The target is the chaperone NapD from Azospirillaceae.

Target sequence: MTAPPTRPDTAAGELHIASLLVQVRPDREAAVRTALAAMPGTEIALQERAKMVVTLEGPDEGWIAGRMSDIQHLDGVLAALLVFHHAGPAEAGAI

Starting nanobody, numbered sequentially along the chain: QVQLVESGGGSVQAGGSLRLSCAASGSTFRIYQMGWFRQAPGKEREGVAALIRSGGSTYYANSVKGRFTVSLDNAKNTVYLQMNSLKPEDTALYYCAAARYIFNVKPDEDAADYWGQGTQVTVSA

Backbone model:
Amino acid sequence: MTAPPTRPDTAAGELHIASLLVQVRPDREAAVRTALAAMPGTEIALQERAKMVVTLEGPDEGWIAGRMSDIQHLDGVLAALLVFHHAGPAEAGAI
Amino acid sequence: QVQLVESGGGSVQAGGSLRLSCAASGSTFRIYQMGWFRQAPGKEREGVAALIRSGGSTYYANSVKGRFTVSLDNAKNTVYLQMNSLKPEDTALYYCAAARYIFNVKPDEDAADYWGQGTQVTVSA
């Protein structure tokens, strides 16, 4: 989908949710956590030692891809793999 | 922290209906998937139905498709399970579960971060 994003400032926009598996160098865990905490729309949902499940929440697929790239390029990140991606209406429930 | 409180369980004759509710409280901003599992005596716990908070995808186990409907009231942070045409094999302890991440629309028991205490559903012949 290359259409313009629905933008954060529209009520009818989309919400994209992604889950990443992120592997970090053991000696860089704290630094990577700090860097991820500074990224909007990004949360560590689970961490087991040097492995993290990171969730992304953003307005479109391009945003998700850009944030994945940002994470992959963090010093200490060995891999960042997309394992789930969902797009739906920003305010709608399942019904 | 998120707390899940189920309600609506009970006893009903086969063919009857029940509606389960699961009220979520606490910091629910990061809950992306909510759903229902059930466990009958002597059986493994199984996913029954689930939905993604931002709309769209729902999941139903094959055994309940067409009879059960999952829904979400975002304003109340409450997920419902409408159970129609109940059968004795639906007898189980039903659990509400919530996940801060999603690997599949089918709910993954190991990925669920928060669990309710369960509500009993008993369907008599």

All structures and binding effects described here are computed, and none is measured.

Trial 1 is R100S/Y101H. Where this pair is introduced, predicted affinity falls sharply. In the binder's CDR3, Arg100 lies against target Ala45 and hydrogen-bonds to its backbone, while Tyr101 covers target Ala45, Leu46 and Val53. The variant has no reliable pose. Serine lacks arginine's reach, and histidine is probably too polar for that hydrophobic patch.

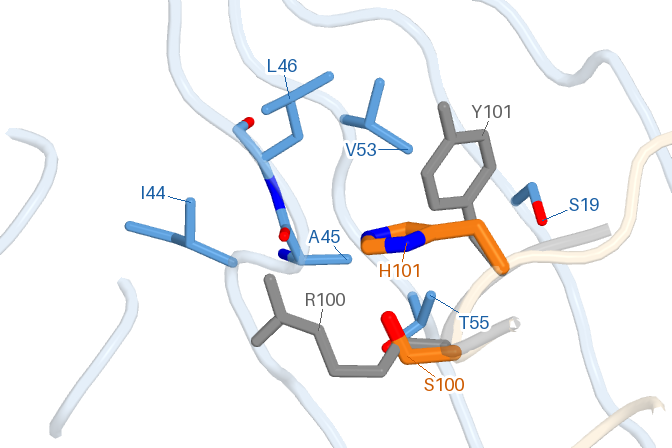
R100S/Y101H overlaid on the earlier pose near target Ala45, Leu46 and Val53, with old side chains gray, new ones orange and target residues blue. Only one of the repeated predictions is pictured each time, with dashes for its possible hydrogen bonds; the description keeps to bonds found in a majority of the models.

In trial 2, binding with F103Y/K106E is predicted to worsen. Binder Phe103 rests on target Ser19, Leu21, Val53 and Val83, whereas Lys106, also in CDR3, has no lasting contact. The variant cannot be placed with confidence. A hydroxyl may be unwelcome on this mostly nonpolar surface, though the charge reversal could also matter.

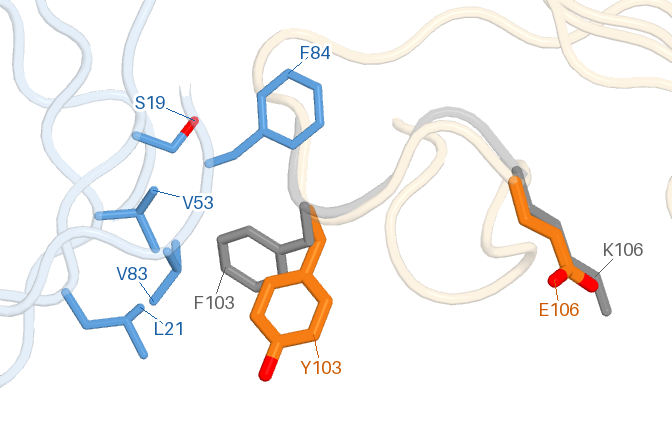
F103Y/K106E with target Ser19, Leu21, Val53 and Val83.

Trial 3 makes R100K/Y101L. Predicted outcome: a large loss of affinity. Lysine keeps the charge and leucine is hydrophobic, yet no dependable pose emerges. The binder may miss arginine's hydrogen bond to target Ala45, the broad ring over target Leu46 and Val53, or both.

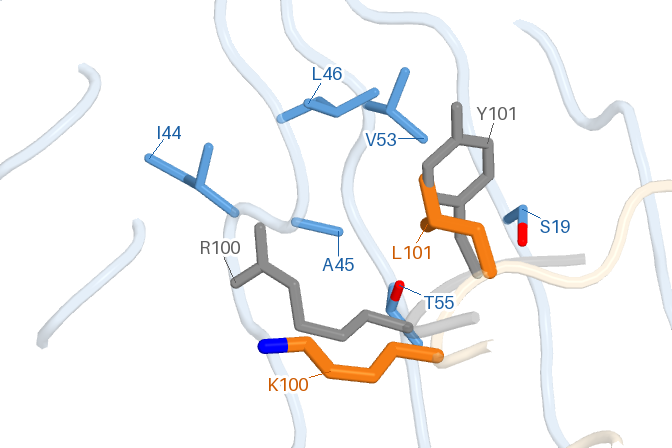
R100K/Y101L with target Ala45, Leu46 and Val53.

Trial 4, S54G/F103A versus the running best: weaker in the prediction. In CDR2, binder Ser54 contacts target Leu15 and hydrogen-bonds to target His86; Gly54 only skims His86 and the nearby loop. Binder Ala103 just reaches target Val83 and Phe84. Trimming both side chains plausibly leaves too little contact.

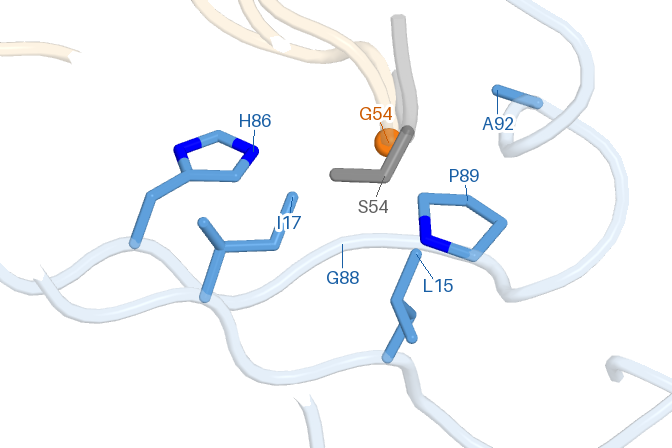
S54G with target Leu15, His86 and Pro89.

In trial 5, with R53E/Y101K, computed binding comes out much weaker than for the running best. Binder Arg53 in CDR2 forms a salt bridge with target Glu57, which a glutamate would repel. Lys101 would bring charge to the hydrophobic patch around target Leu46. Both explanations are inferences, since the variant's pose is uncertain.

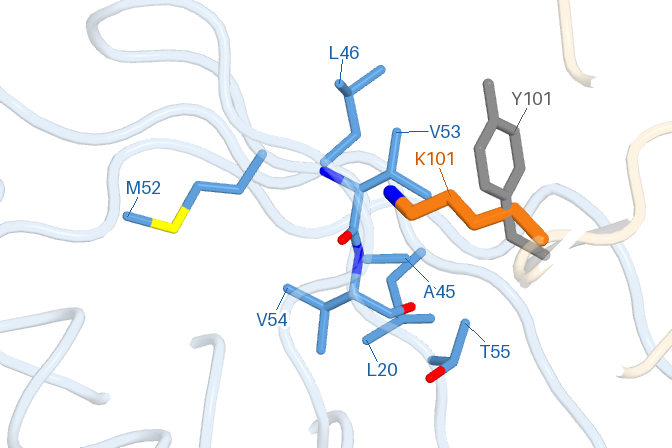
Y101K overlaid on the earlier pose near target Ala45, Leu46 and Val53.

Trial 6 is S54H/Y101F. Where these substitutions are made, predicted affinity climbs. Binder His54 keeps the contact with target Leu15, hydrogen-bonds through its backbone to target His86, and adds hydrogen bonds to the backbone of target Pro89 and Ala90. Phe101 covers the same patch as tyrosine, so the hydroxyl appears dispensable. Binder Phe103 loses its packing on target Ser19, as does Val105 on target Phe84. The new hydrogen bonds may outweigh those losses, although neither substitution is tested alone. This variant becomes the running best.

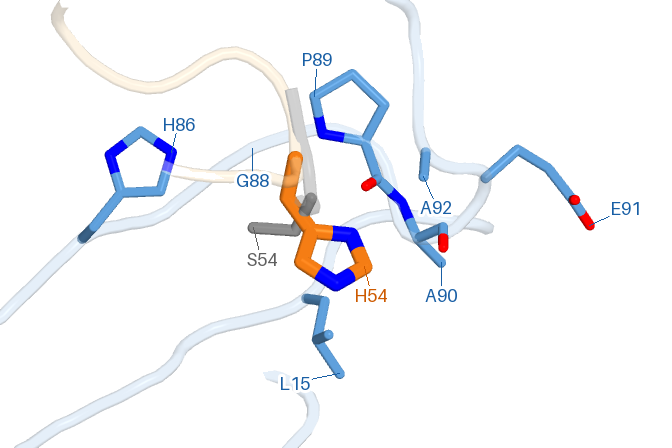
S54H with target Leu15, His86, Pro89 and Ala90.

In trial 7, binding with Y32D/F101T worsens greatly in the model. Binder Tyr32 in CDR1 sits on target Ile17 and hydrogen-bonds to target Glu57. The variant adopts a different pose, in which Asp32 hydrogen-bonds to target Trp63 and forms a salt bridge with target Arg67, while Thr101 has no stable partner. Removing both rings probably undoes the original fit.

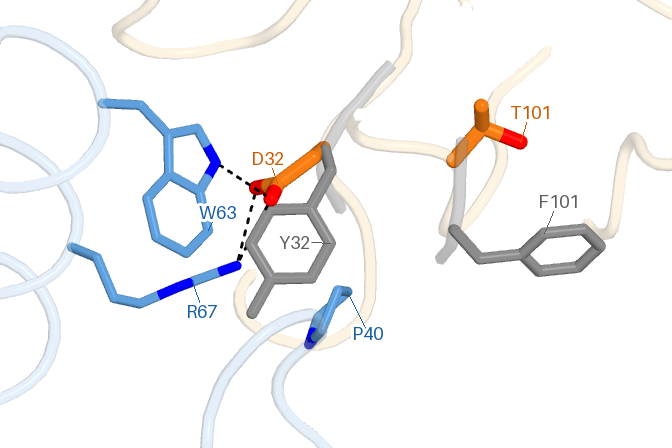
Y32D/F101T with target Pro40, Trp63 and Arg67, the old binder overlaid on the new pose.

Trial 8 makes F101N/I102V. Predicted outcome: a steep loss of affinity. Binder Ile102 in CDR3 hydrogen-bonds through its backbone to target Ser19 and leans on target Phe84, roles that valine could also fill. Polar Asn101 on the hydrophobic patch is the likelier problem, but there is no trustworthy pose to check.

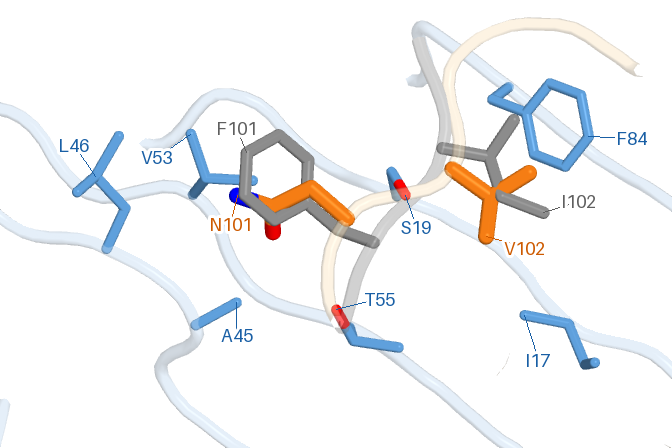
F101N/I102V with target Ser19, Leu46, Val53 and Phe84.

Trial 9, I102L/N104S versus the running best: predicted to be about equivalent. Binder Leu102 retains both the backbone bond to target Ser19 and the packing on target Phe84. Ser104, like the asparagine before it, only brushes Phe84. These CDR3 positions seem to accept conservative changes, and the running best stays as it is.

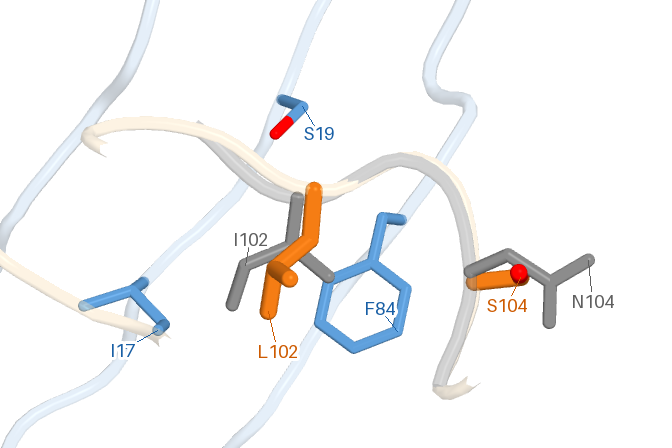
I102L/N104S with target Ile17, Ser19 and Phe84.

In trial 10, with R30Q/V105L, predicted binding comes out far weaker than for the running best. Binder Arg30 in CDR1 forms salt bridges with target Glu43 and Glu57, while Val105 in CDR3 is marginal to the interface. No convincing pose remains. Neutral glutamine cannot form those bridges, which suggests that this acidic area needs a positive partner.

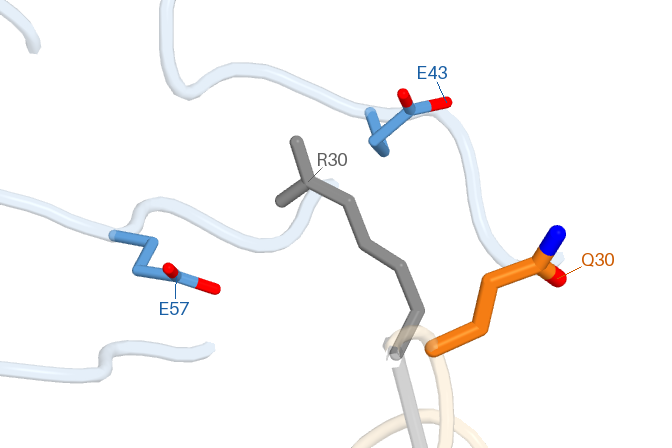
R30Q overlaid on the earlier pose near target Glu43 and Glu57.

Trial 11 is T28M/I102V/F103L. Where these three are made, modelled affinity rises. Binder position 28 in CDR1 has no persistent contact before or after, and Val102 preserves the interactions with target Ser19 and Phe84. Leu103 replaces phenylalanine's packing on target Val53 and Val83 with light contact across that area. The contacts do not explain the gain. All three substitutions carry forward.

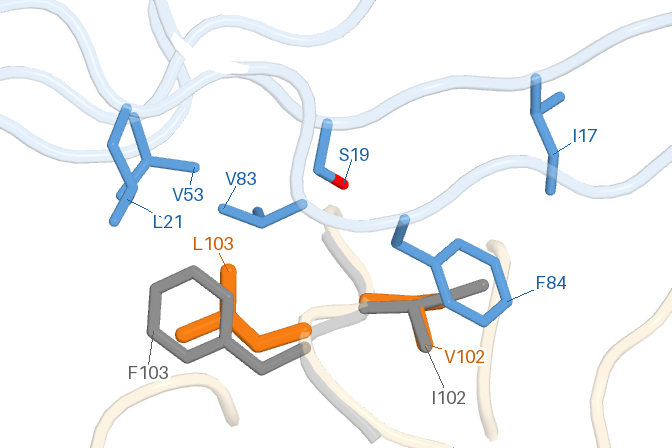
I102V/F103L with target Ser19, Val53, Val83 and Phe84.

In trial 12, binding with R30E/R100D is predicted to worsen severely. Binder Arg30 now pairs with target Glu43 and hydrogen-bonds to target Thr55 and the Gly41 backbone; Arg100 still bonds to the target Ala45 backbone. The variant has no settled pose. Two acids would forfeit these interactions and probably be repelled by the target's glutamates.

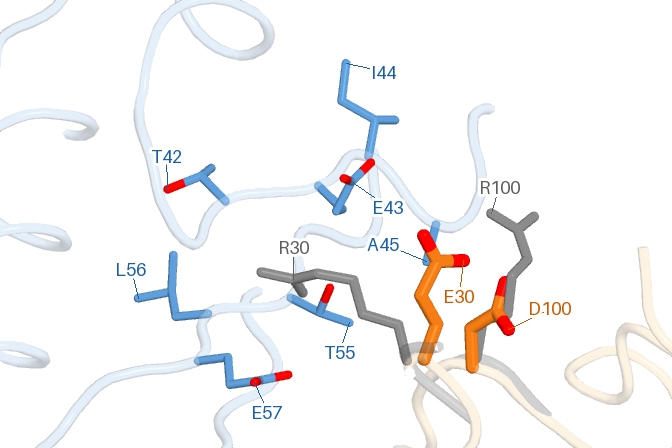
R30E/R100D overlaid on the earlier pose near target Glu43, Ala45, Thr55 and Glu57.

Trial 13 makes I52P/G55P/D113R. Predicted outcome: a major loss of affinity. In CDR2, binder Ile52 rests on target Phe84 and His86, and Gly55 grazes target His86 and Pro89. Asp113 in CDR3 has no regular contact. The variant's placement is unresolved, but two prolines could distort the loop that presents binder His54.

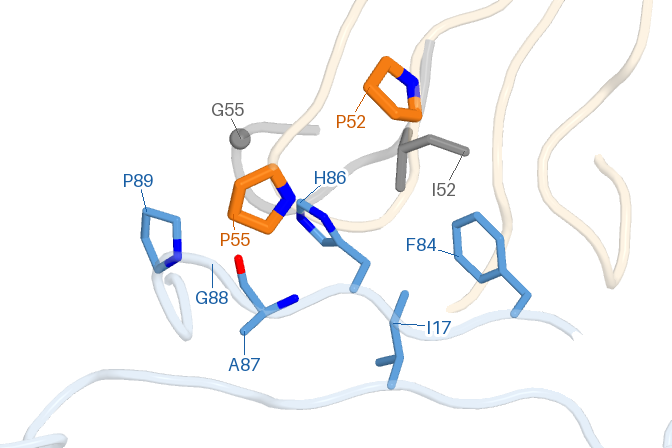
I52P/G55P overlaid on the earlier pose near target Phe84, His86 and Pro89.

Trial 14, F29R/R53L versus the running best: stronger in the prediction. Binder Phe29 in CDR1 hardly reaches target Glu43, whereas Arg29 forms a salt bridge with it. Binder Arg53 by now has only glancing contact with target His86 and Glu91, so leucine, which still brushes His86, gives up little. Elsewhere, binder Arg30 gains packing on target Glu57, and framework Asn74 hydrogen-bonds to the backbone of target Gly93. Better charge pairing is a plausible cause, though the substitutions are not separated. Both enter the running best.

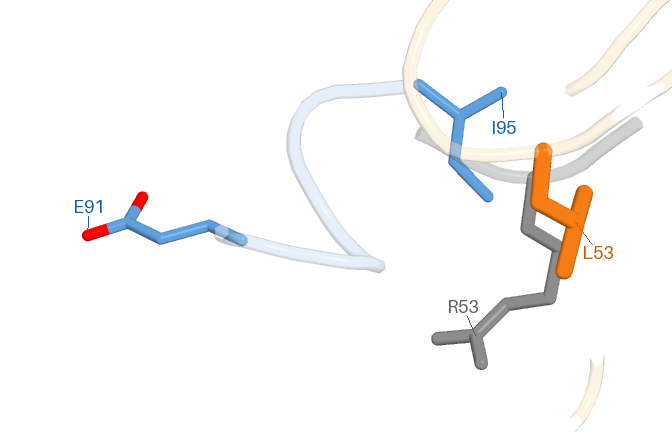
R53L with target Glu91 and Ile95.

In trial 15, with G55W/R100W, computed binding comes out much weaker than for the running best. Binder Gly55 lies close to target His86, Pro89 and Ile95, and Arg100 now makes only light contact with target Glu43, Ala45 and Thr55. The model finds no secure pose. Tryptophan may crowd either site, and a positive charge is lost near Glu43.

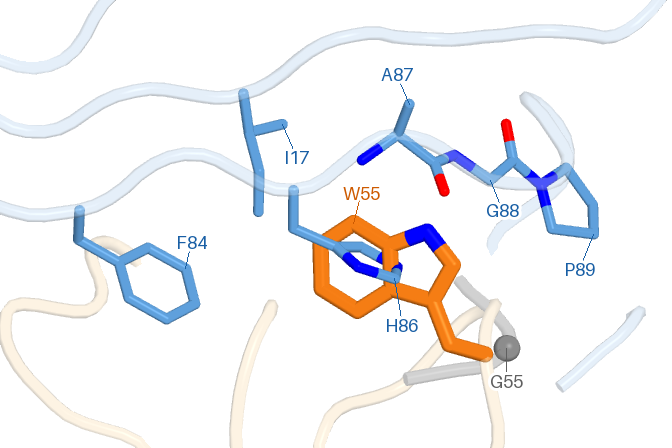
G55W overlaid on the earlier pose near target Phe84, His86 and Pro89.

Trial 16 is R30N/L51N/F101L. Where this set is introduced, predicted affinity drops steeply. Binder Asn30 has just a hydrogen bond to target Glu43, giving up the salt bridge, the packing and the bond to target Thr55. In CDR2, Asn51 loses leucine's faint contact with target Ile95, and binder Tyr32 also comes off Thr55. Leu101 still covers target Ala45, Leu46 and Val53, so the contacts point mainly to the loss of Arg30.

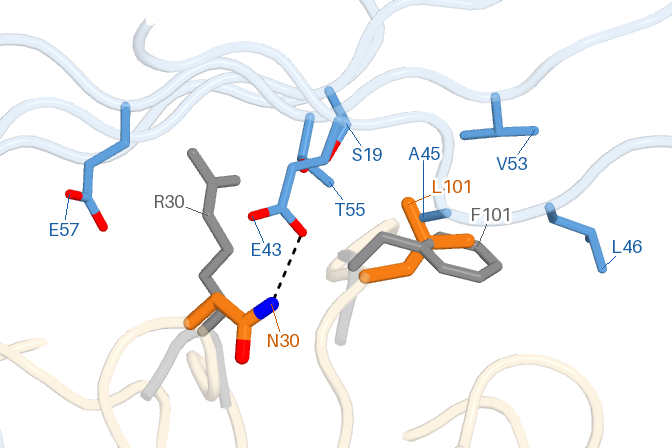
R30N/F101L with target Glu43, Leu46, Val53 and Thr55.

In trial 17, binding with I52K/G55W/F101P is expected to worsen greatly. The variant yields no credible pose. Binder Lys52 would put charge against target Phe84, Trp55 would add bulk beside target His86, and Pro101 would remove the ring over target Leu46 while constraining CDR3. Any of these could be responsible.

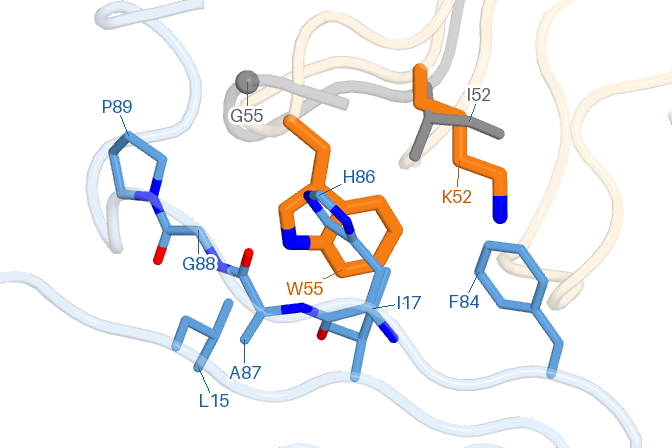
I52K/G55W overlaid on the earlier pose near target Phe84, His86 and Pro89.

The best design overall comes from trial 14 and carries T28M/F29R/R53L/S54H/Y101F/I102V/F103L. Its modelled interface is confident, and it is predicted to bind far better than the starting nanobody.

Final sequence: QVQLVESGGGSVQAGGSLRLSCAASGSMRRIYQMGWFRQAPGKEREGVAALILHGGSTYYANSVKGRFTVSLDNAKNTVYLQMNSLKPEDTALYYCAAARFVLNVKPDEDAADYWGQGTQVTVSA

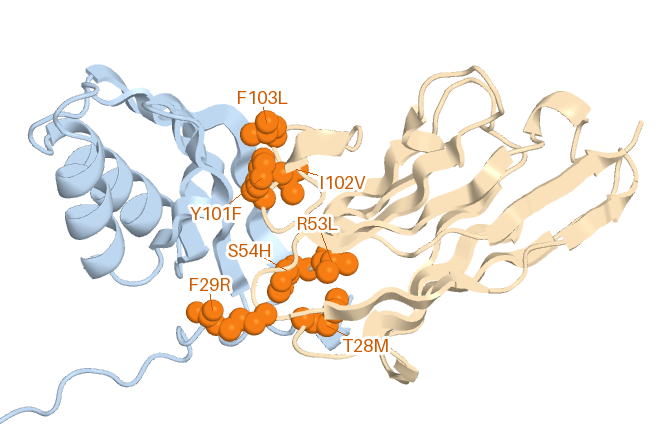
The final complex, with the target pale blue, the binder pale orange and side chains that differ from the start as orange spheres.

Against NapD, the predictions favor positive charge in CDR1, with binder Arg29 and Arg30 facing target Glu43. Beside them, Tyr32 supplies a ring over target Ile17 and Thr55 and a hydrogen bond to Glu57. In CDR2, they favor hydrophobic Ile52 against target Phe84 and His86, and His54 reaching the target backbone at Pro89 and Ala90. Framework Asn74 adds a bond to target Gly93. In CDR3, they favor an aromatic residue at 101 over target Ala45, Leu46 and Val53, and an aliphatic one at 102 that rests on target Phe84 while its backbone bonds to Ser19.

The changes to avoid are inferred from combined substitutions. Predicted binding falls in every variant that replaces binder Arg30, Tyr32, Ile52 or Arg100, puts a nonaromatic or more polar residue at 101, or exchanges Gly55 for proline or tryptophan.